Interface edits in a minibinder against a bacterial glutaredoxin domain-containing protein

The surface that the binder covers on its target, a bacterial glutaredoxin domain-containing protein, consists mainly of a helix face and the loops around it, with a mix of nonpolar and charged side chains. The binder is a helical minibinder of 71 residues. All structures are computed, and every binding outcome is a prediction from scoring a modeled interface, not a measurement.

Target sequence: MITVYGMPSCPDCAAVEEQIRGREDFRMVDIGAHVVHLKAFLHLRDTCPEFDEARRMGYAGIPCFVLEDGSVTLDPKDVGLE

Starting binder sequence: GELSEEENRMIEEFFEGLFADMGPEEVFSTPSRAMVLRLFLREHFIRNGASEETIRRALSAFDSLLEAFLQ

Modelled complex:
């Protein structure tokens, strides 16, 4: 199960959601739905080096992908998406 | 005022939830965290049917807290 953090209002996140609709190997976490989800995402954003550019440039860093082994990527191609 | 009591409570509940497990120092600690929080705040209120004025006031309150903390 790959976990995707994002928000419906983000166009890149909406594109990912369309690609994963009906698939059981992905799960979308809406960080706009509940503060608990936002806090979980911020912890990733604060601690994972994959967000170095986002932190430096002021980008949100969504969508982001957390694999079952705990590795993180911001590139949908790394998880077989467009 | 311009906001109903329900709208004011909506704003209060959001900030209460945000700070429940984190203090302002932790909430605002990363250089760009404020942008993510601002997007989340805006999205949260839109999804709860808030008026444009409620959203504007919530964002203004957030911006004021951020400025006060960075001082």
């Amino acid at each position: 199960m790959i976990t995707v953090y994002g928000m419906p209002s983000c166009p890149d996140c909406a594109a990912v959601e369309e690609q994963i609709r009906g698939r059981e190997d992905f799960r979308m976490v809406d960080i706009g739905a509940h503060v608990v989800h936002l806090k979980a995402f911020l912890h990733l954003r604060d601690t994972c080096p994959e967000f170095d550019e986002a932190r430096r440039m002021g980008y949100a860093g969504i969508p982001c992908f957390v694999l079952e082994d705990g590795s993180v990527t911001l590139d949908p191609k790394d998880v077989g998406l467009e | 005022g311009e906001l109903s009591e329900e709208e004011n409570r909506m704003i209060e509940e959001f900030f209460e939830g945000l700070f429940a497990d984190m203090g302002p120092e932790e909430v605002f600690s990363t250089p760009s965290r404020a942008m993510v929080l601002r997007l989340f705040l805006r999205e949260h209120f839109i999804r709860n049917g808030a008026s444009e004025e409620t959203i504007r006031r919530a964002l203004s309150a957030f911006d004021s807290l951020l400025e006060a903390f960075l001082q």

Each step edits the current lead, initially the starting design, and is compared with it.

Step 1. S32N+F40M+R47Y, all in the binder's third helix, is inferior by the score. Neither design can be placed reliably on the target, so no contact explains the difference.

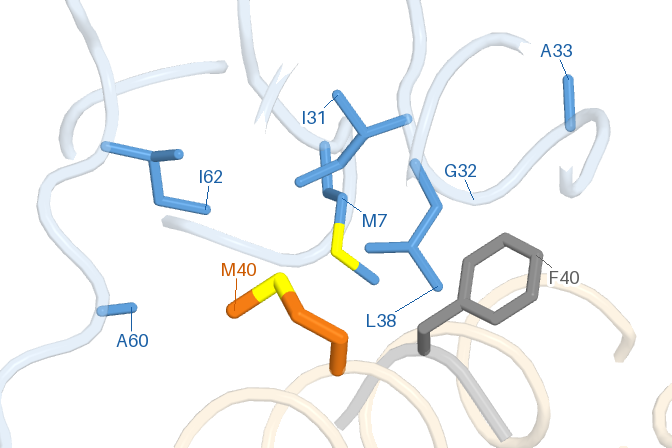
F40M near target Met7, Ile31 and Leu38, with the old side chain in gray, the new one in orange and the target's residues in blue. The close-ups each come from a single predicted structure, whose polar contacts are dashed; only those that persist from model to model count as bonds in the text.

Step 2. R33M+L39Y+E43A is predicted to diminish binding. The edits remove two charges from the same helix and add an aromatic ring, but the binding mode remains uncertain and the starting design stays.

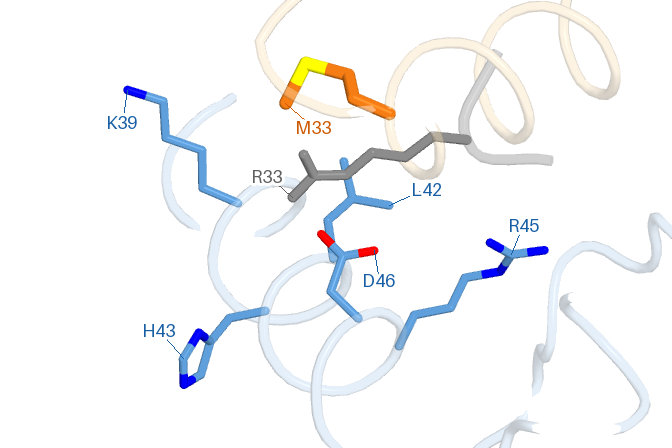
R33M near target Leu42, Arg45 and Asp46.

Step 3. M35A leaves the score about level. Trimming this third-helix methionine yields no dependable placement, and the edit is not kept.

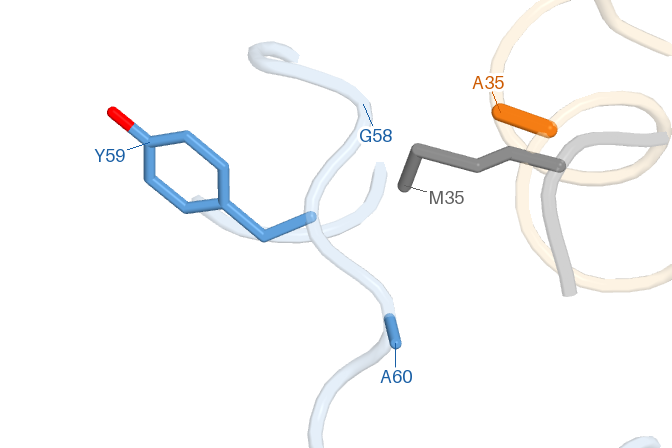
M35A beside target Gly58, Tyr59 and Ala60.

Step 4. S32E+R33E+R47V is inferior by the score and is set aside. The third helix becomes more acidic, but the modeled complex is too uncertain to tie the result to particular target charges.

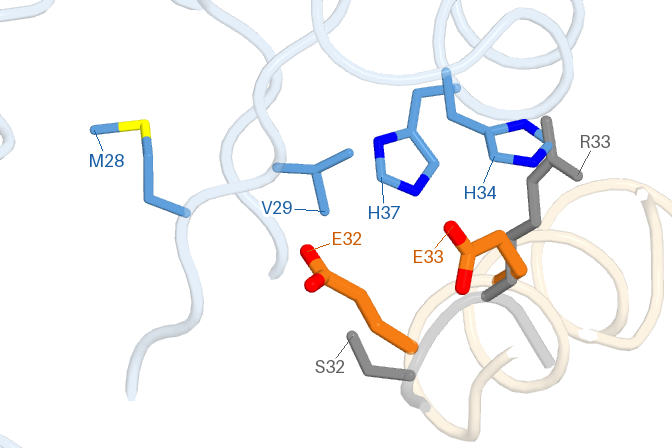
R33E and S32E near target Met28, Val29, His34 and His37, with the old binder overlaid on the new pose.

Step 5. F40Y is predicted to boost binding greatly, and the variant becomes the current lead. With one added hydroxyl on the third helix, the binder adopts a well-defined position, its Tyr40 lying against target Ile31, Gly32 and Leu38. Tyrosine plausibly suits a site where nonpolar side chains adjoin polar loop backbone, although Phe40 has no reliable contacts for comparison.

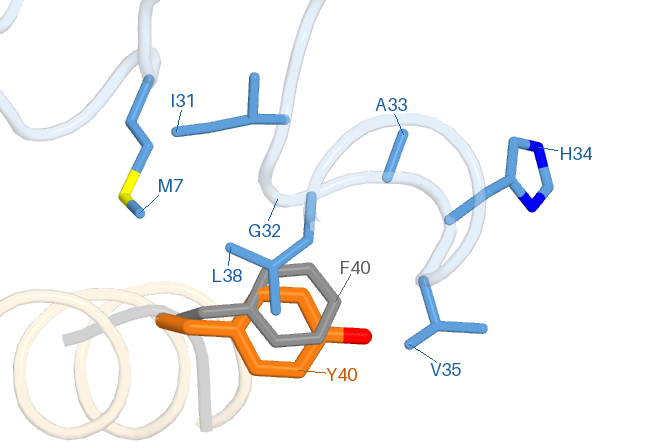
F40Y among target Ile31, Gly32, Val35 and Leu38.

Step 6. L39D+R42H+E43F+R47H is far inferior by the score, and the defined binding mode disappears. In the current lead, binder Leu39 rests on target Met7, binder Glu43 hydrogen-bonds to target Ser9, and binder Arg47 forms a salt bridge with target Asp30. Binder Arg42 has no consistent partner. A charge at a nonpolar contact and the disruption of two polar pairings could each contribute.

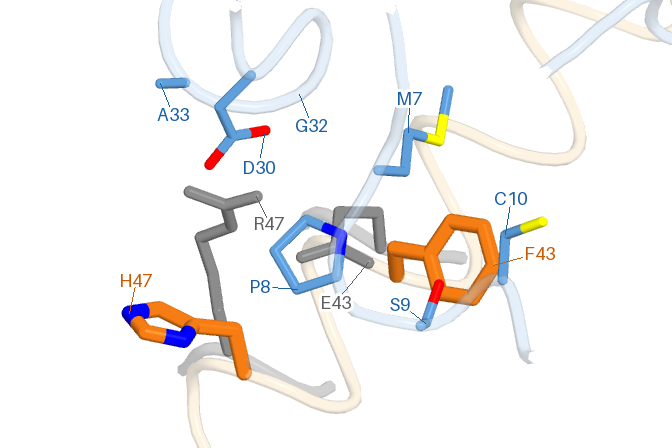
E43F and R47H near target Met7, Ser9 and Asp30, with the variant overlaid on the earlier pose.

Step 7. R33S+M35A+Y40I is predicted to diminish binding sharply. Binder Ser33 cannot make the arginine's salt bridge to target Asp46, while binder Ala35, like the methionine, only grazes the target. Binder Ile40 retains target Ile31 and gains Met7, but loses Gly32 and Leu38. The missing charge and ring are both plausible causes.

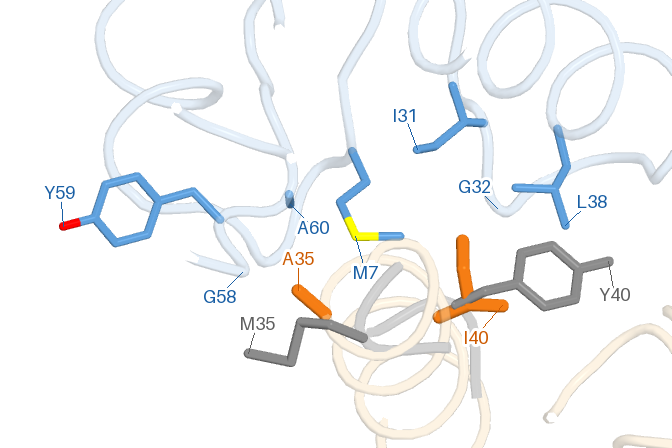
Y40I and M35A with target Met7, Ile31, Leu38 and Tyr59.

Step 8. D21E+E26A+V36A+E43Q is far inferior by the score, with no trustworthy placement. Binder Val36 sits against target Phe41, Leu42, Arg45 and Ala60 in the current lead, a space that alanine may underfill. The other edits alter side chains near target Lys39 and Ser9, so the cause is not isolated.

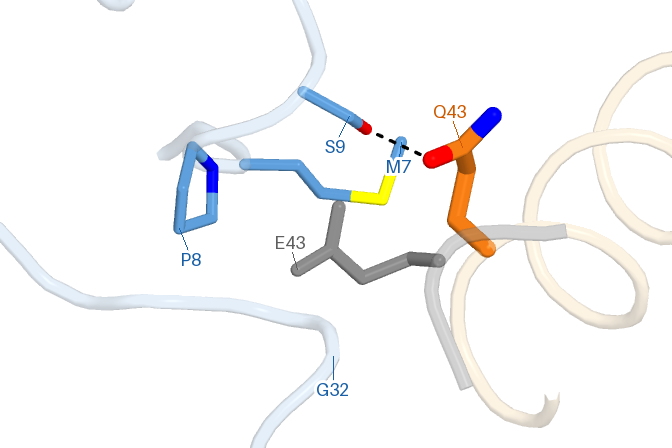
E43Q beside target Met7, Pro8 and Ser9.

Step 9. With E26D+V36I+R47I, predicted binding diminishes steeply. Binder Asp26 gives up a faint contact with target Lys39, and binder Ile36, despite being larger than valine, loses target Phe41. Binder Ile47 still covers target Gly32 and Ala33 but cannot pair with Asp30. New contacts elsewhere, including a salt bridge from binder Asp21 to target Lys39, apparently do not compensate.

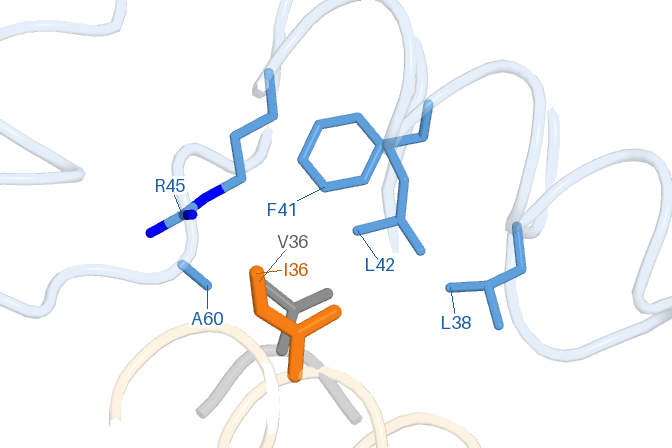
V36I among target Phe41, Leu42, Arg45 and Ala60.

Step 10. H44N makes no appreciable difference to the score. On the binder's third helix, Asn44 hydrogen-bonds to the backbone of target Gly32, whereas histidine has no lasting contact. The new bond may simply replace one with water, and the edit is not carried forward.

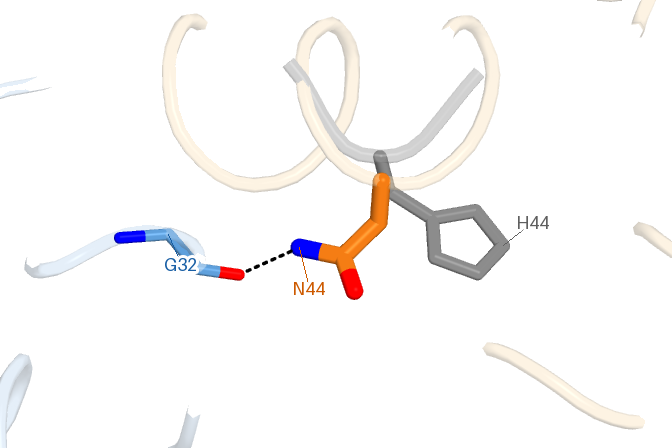
H44N beside target Gly32.

Step 11. D21E+S32D+R33K is superior by the score and becomes the current lead. The longer Glu21, on the binder's first helix, keeps its backbone hydrogen bond to target Lys39 and adds packing and a salt bridge with that lysine. Binder Asp32 replaces serine's hydrogen bonds to target Arg45 with a salt bridge, while binder Lys33 preserves arginine's contacts with target Leu42 and Asp46. Binder Tyr40 also gains a hydrogen bond to the backbone of target Val35. Better charge pairing is a likely explanation, though no single edit can take the credit.

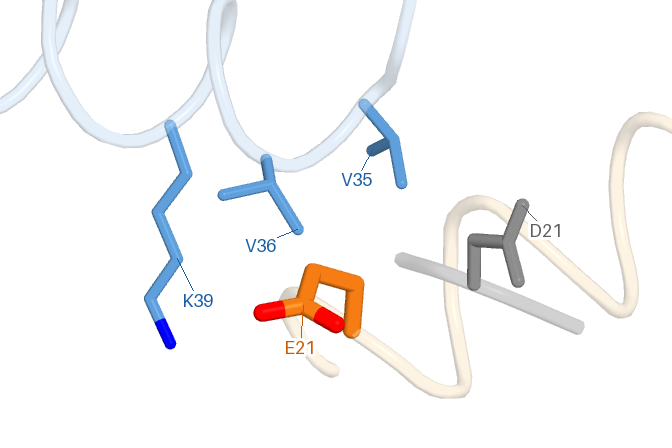
D21E with target Val35, Val36 and Lys39.

Step 12. R47Q is predicted to diminish binding. The binder's salt bridge to target Asp30 becomes a hydrogen bond, and the packing of this position against target Gly32 is lost. Binder Glu43 now also lies close to the like-charged Asp30, which suggests that arginine both pairs with the target acid and offsets repulsion between the two carboxylates.

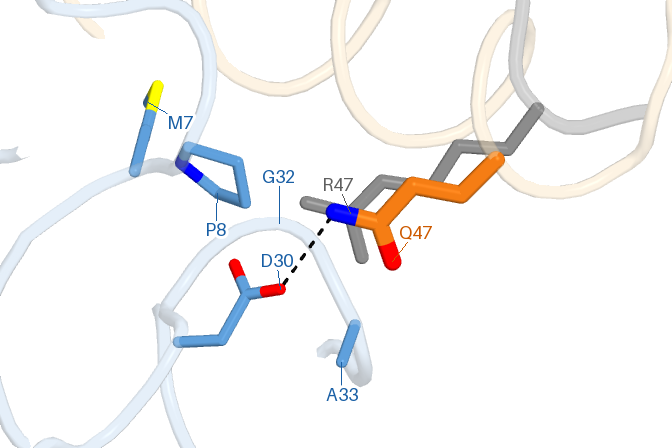
R47Q near target Asp30, Gly32 and Ala33.

Step 13. G17E is about neutral by the score and is not kept. Glycine at this first-helix position only brushes target Val35, and glutamate adds just a marginal contact with target His34.

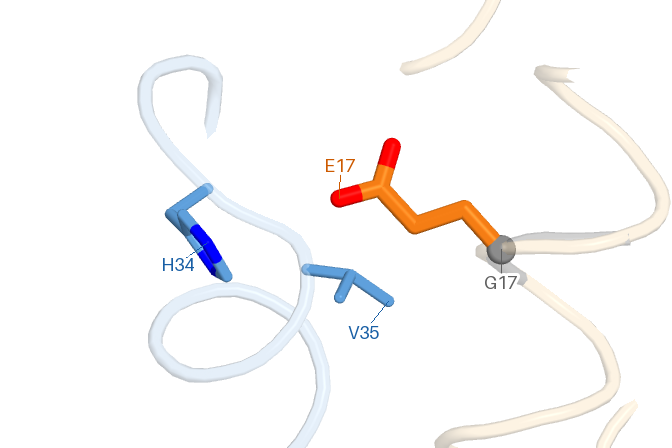
G17E beside target His34 and Val35.

Step 14. E13D+G17E+R47Q is inferior by the score. Binder positions 13 and 17 make little or no contact before or after. Binder Gln47 again trades the salt bridge with target Asp30 for a hydrogen bond, and binder Val36 loses target Phe41. Given steps 12 and 13, R47Q is the likeliest cause.

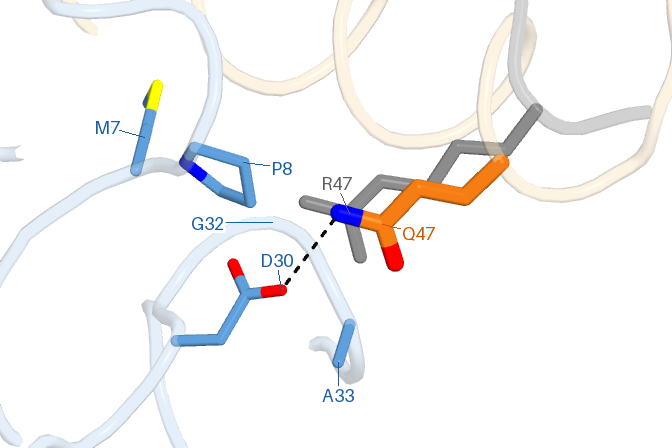
R47Q with target Met7, Pro8 and Asp30.

Step 15. D32Y+L37F+E43A is predicted to diminish binding greatly, and the binder's position becomes uncertain. The edits remove the acids that engage target Arg45 and Ser9, and put a bulky ring where binder Leu37 lightly touches target Leu38 and Leu42. Lost polar contacts, crowding or both may be responsible.

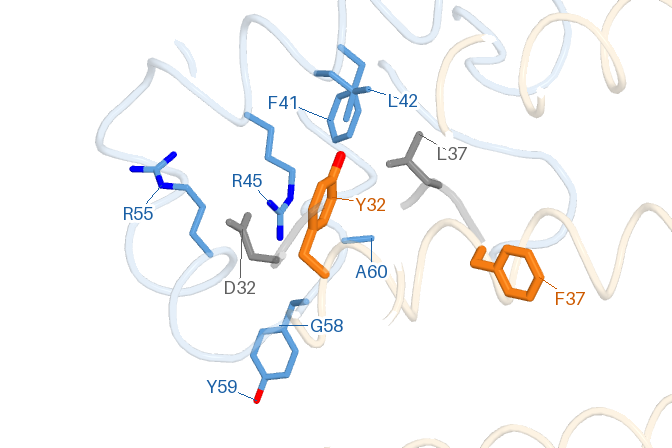
D32Y and L37F near target Leu42, Arg45 and Arg55.

Step 16. D32F+V36I+R47P is far inferior by the score and also lacks a reliable binding mode. Phenylalanine and proline cannot form the current lead's salt bridges to target Arg45 and Asp30, and proline may distort the third helix. Isoleucine again enlarges the binder side chain facing target Phe41, but its own effect cannot be separated.

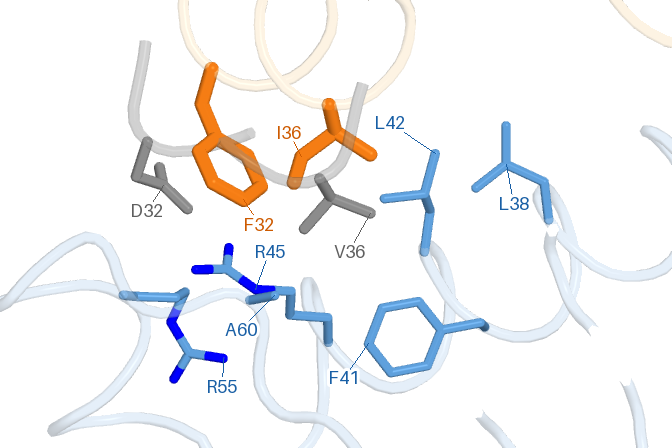
V36I and D32F near target Phe41, Leu42, Arg45 and Arg55.

Step 17. E2R+G17E+L37V+E67R is predicted to boost binding, and all four edits enter the current lead. Binder Val37 settles against target Leu38, which the leucine only skims. Binder Met35 shifts from target Ala60 to Gly58, and binder Leu39 loosens from target Met7. The binder's Glu17 stays peripheral, and its Arg2 (in a loop) and Arg67 (in the fourth helix) have no persistent partners. Valine may fit better, but the more positive net charge could also matter against this acidic target.

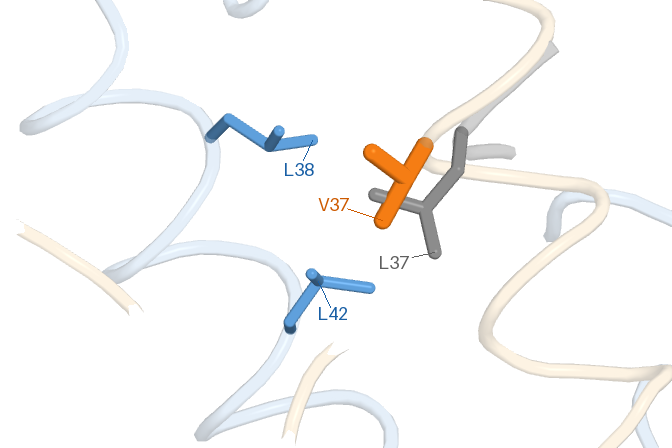
L37V beside target Leu38 and Leu42.

Step 18. L66A leaves predicted binding essentially unchanged and is not adopted. This fourth-helix position makes no sustained contact with the target as either leucine or alanine.

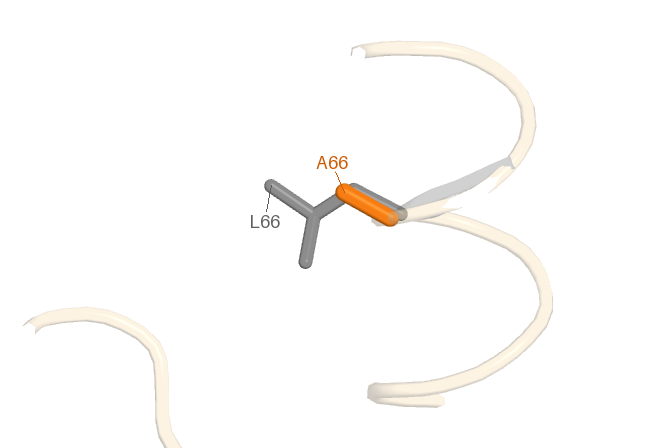
L66A, with no target residue close enough to be drawn.

Step 19. E21N+L39I+Y40D+E43D is far inferior by the score, and the binder can no longer be placed with confidence. Binder Asn21 lacks the charge that pairs with target Lys39, and binder Asp40 substitutes a small acid for the ring spanning target Ile31, Val35 and Leu38. Binder Asp43 may be too short to reach target Ser9, while L39I alters only light contacts. Loss of the ring is a strong suspect, though it is not tested alone here.

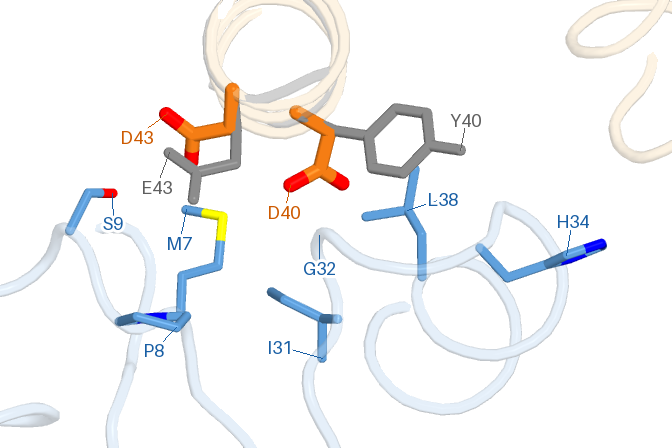
Y40D and E43D near target Met7, Ser9, Ile31 and Leu38, with the variant overlaid on the earlier pose.

The best design overall comes from step 17 and carries E2R+G17E+D21E+S32D+R33K+L37V+F40Y+E67R. It is far superior to the start by the score, and its interface is modeled with confidence.

Final binder sequence: GRLSEEENRMIEEFFEELFAEMGPEEVFSTPDKAMVVRLYLREHFIRNGASEETIRRALSAFDSLLRAFLQ

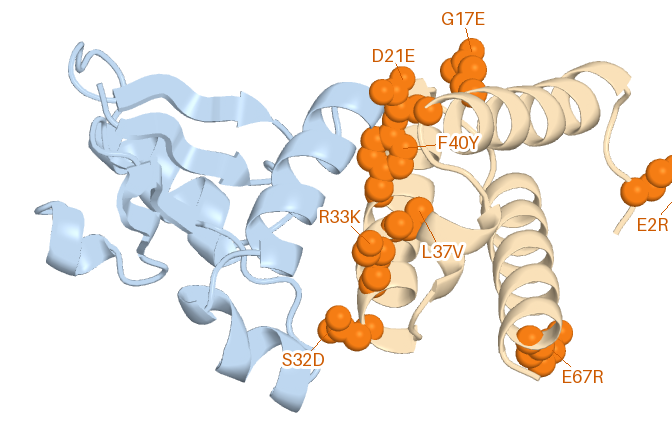
The final complex, with the target in pale blue, the binder in pale orange and the side chains that differ from the start as orange spheres.

Against this target, the predictions favor a helix with a largely nonpolar center flanked by matched charges. The best-supported binder residues, each tested by a single edit, are Tyr40, which packs between target Ile31 and Leu38 and hydrogen-bonds to the Val35 backbone, and Arg47, which pairs with target Asp30.

On the less direct evidence of combined edits and modeled contacts, they favor acids at binder positions 21 and 32 facing target Lys39 and Arg45, a base at binder position 33 facing target Asp46, and binder Glu43 reaching target Ser9. Compact valines at binder positions 36 and 37, together with binder Met22, cover target Leu38, Phe41 and Leu42, while binder Met35 rests on target Gly58 and Tyr59. The predictions disfavor combinations that neutralize the paired charges, replace the tyrosine ring or resize binder Val36, and they show little to gain from the single edits tried at binder positions 17, 44 and 66.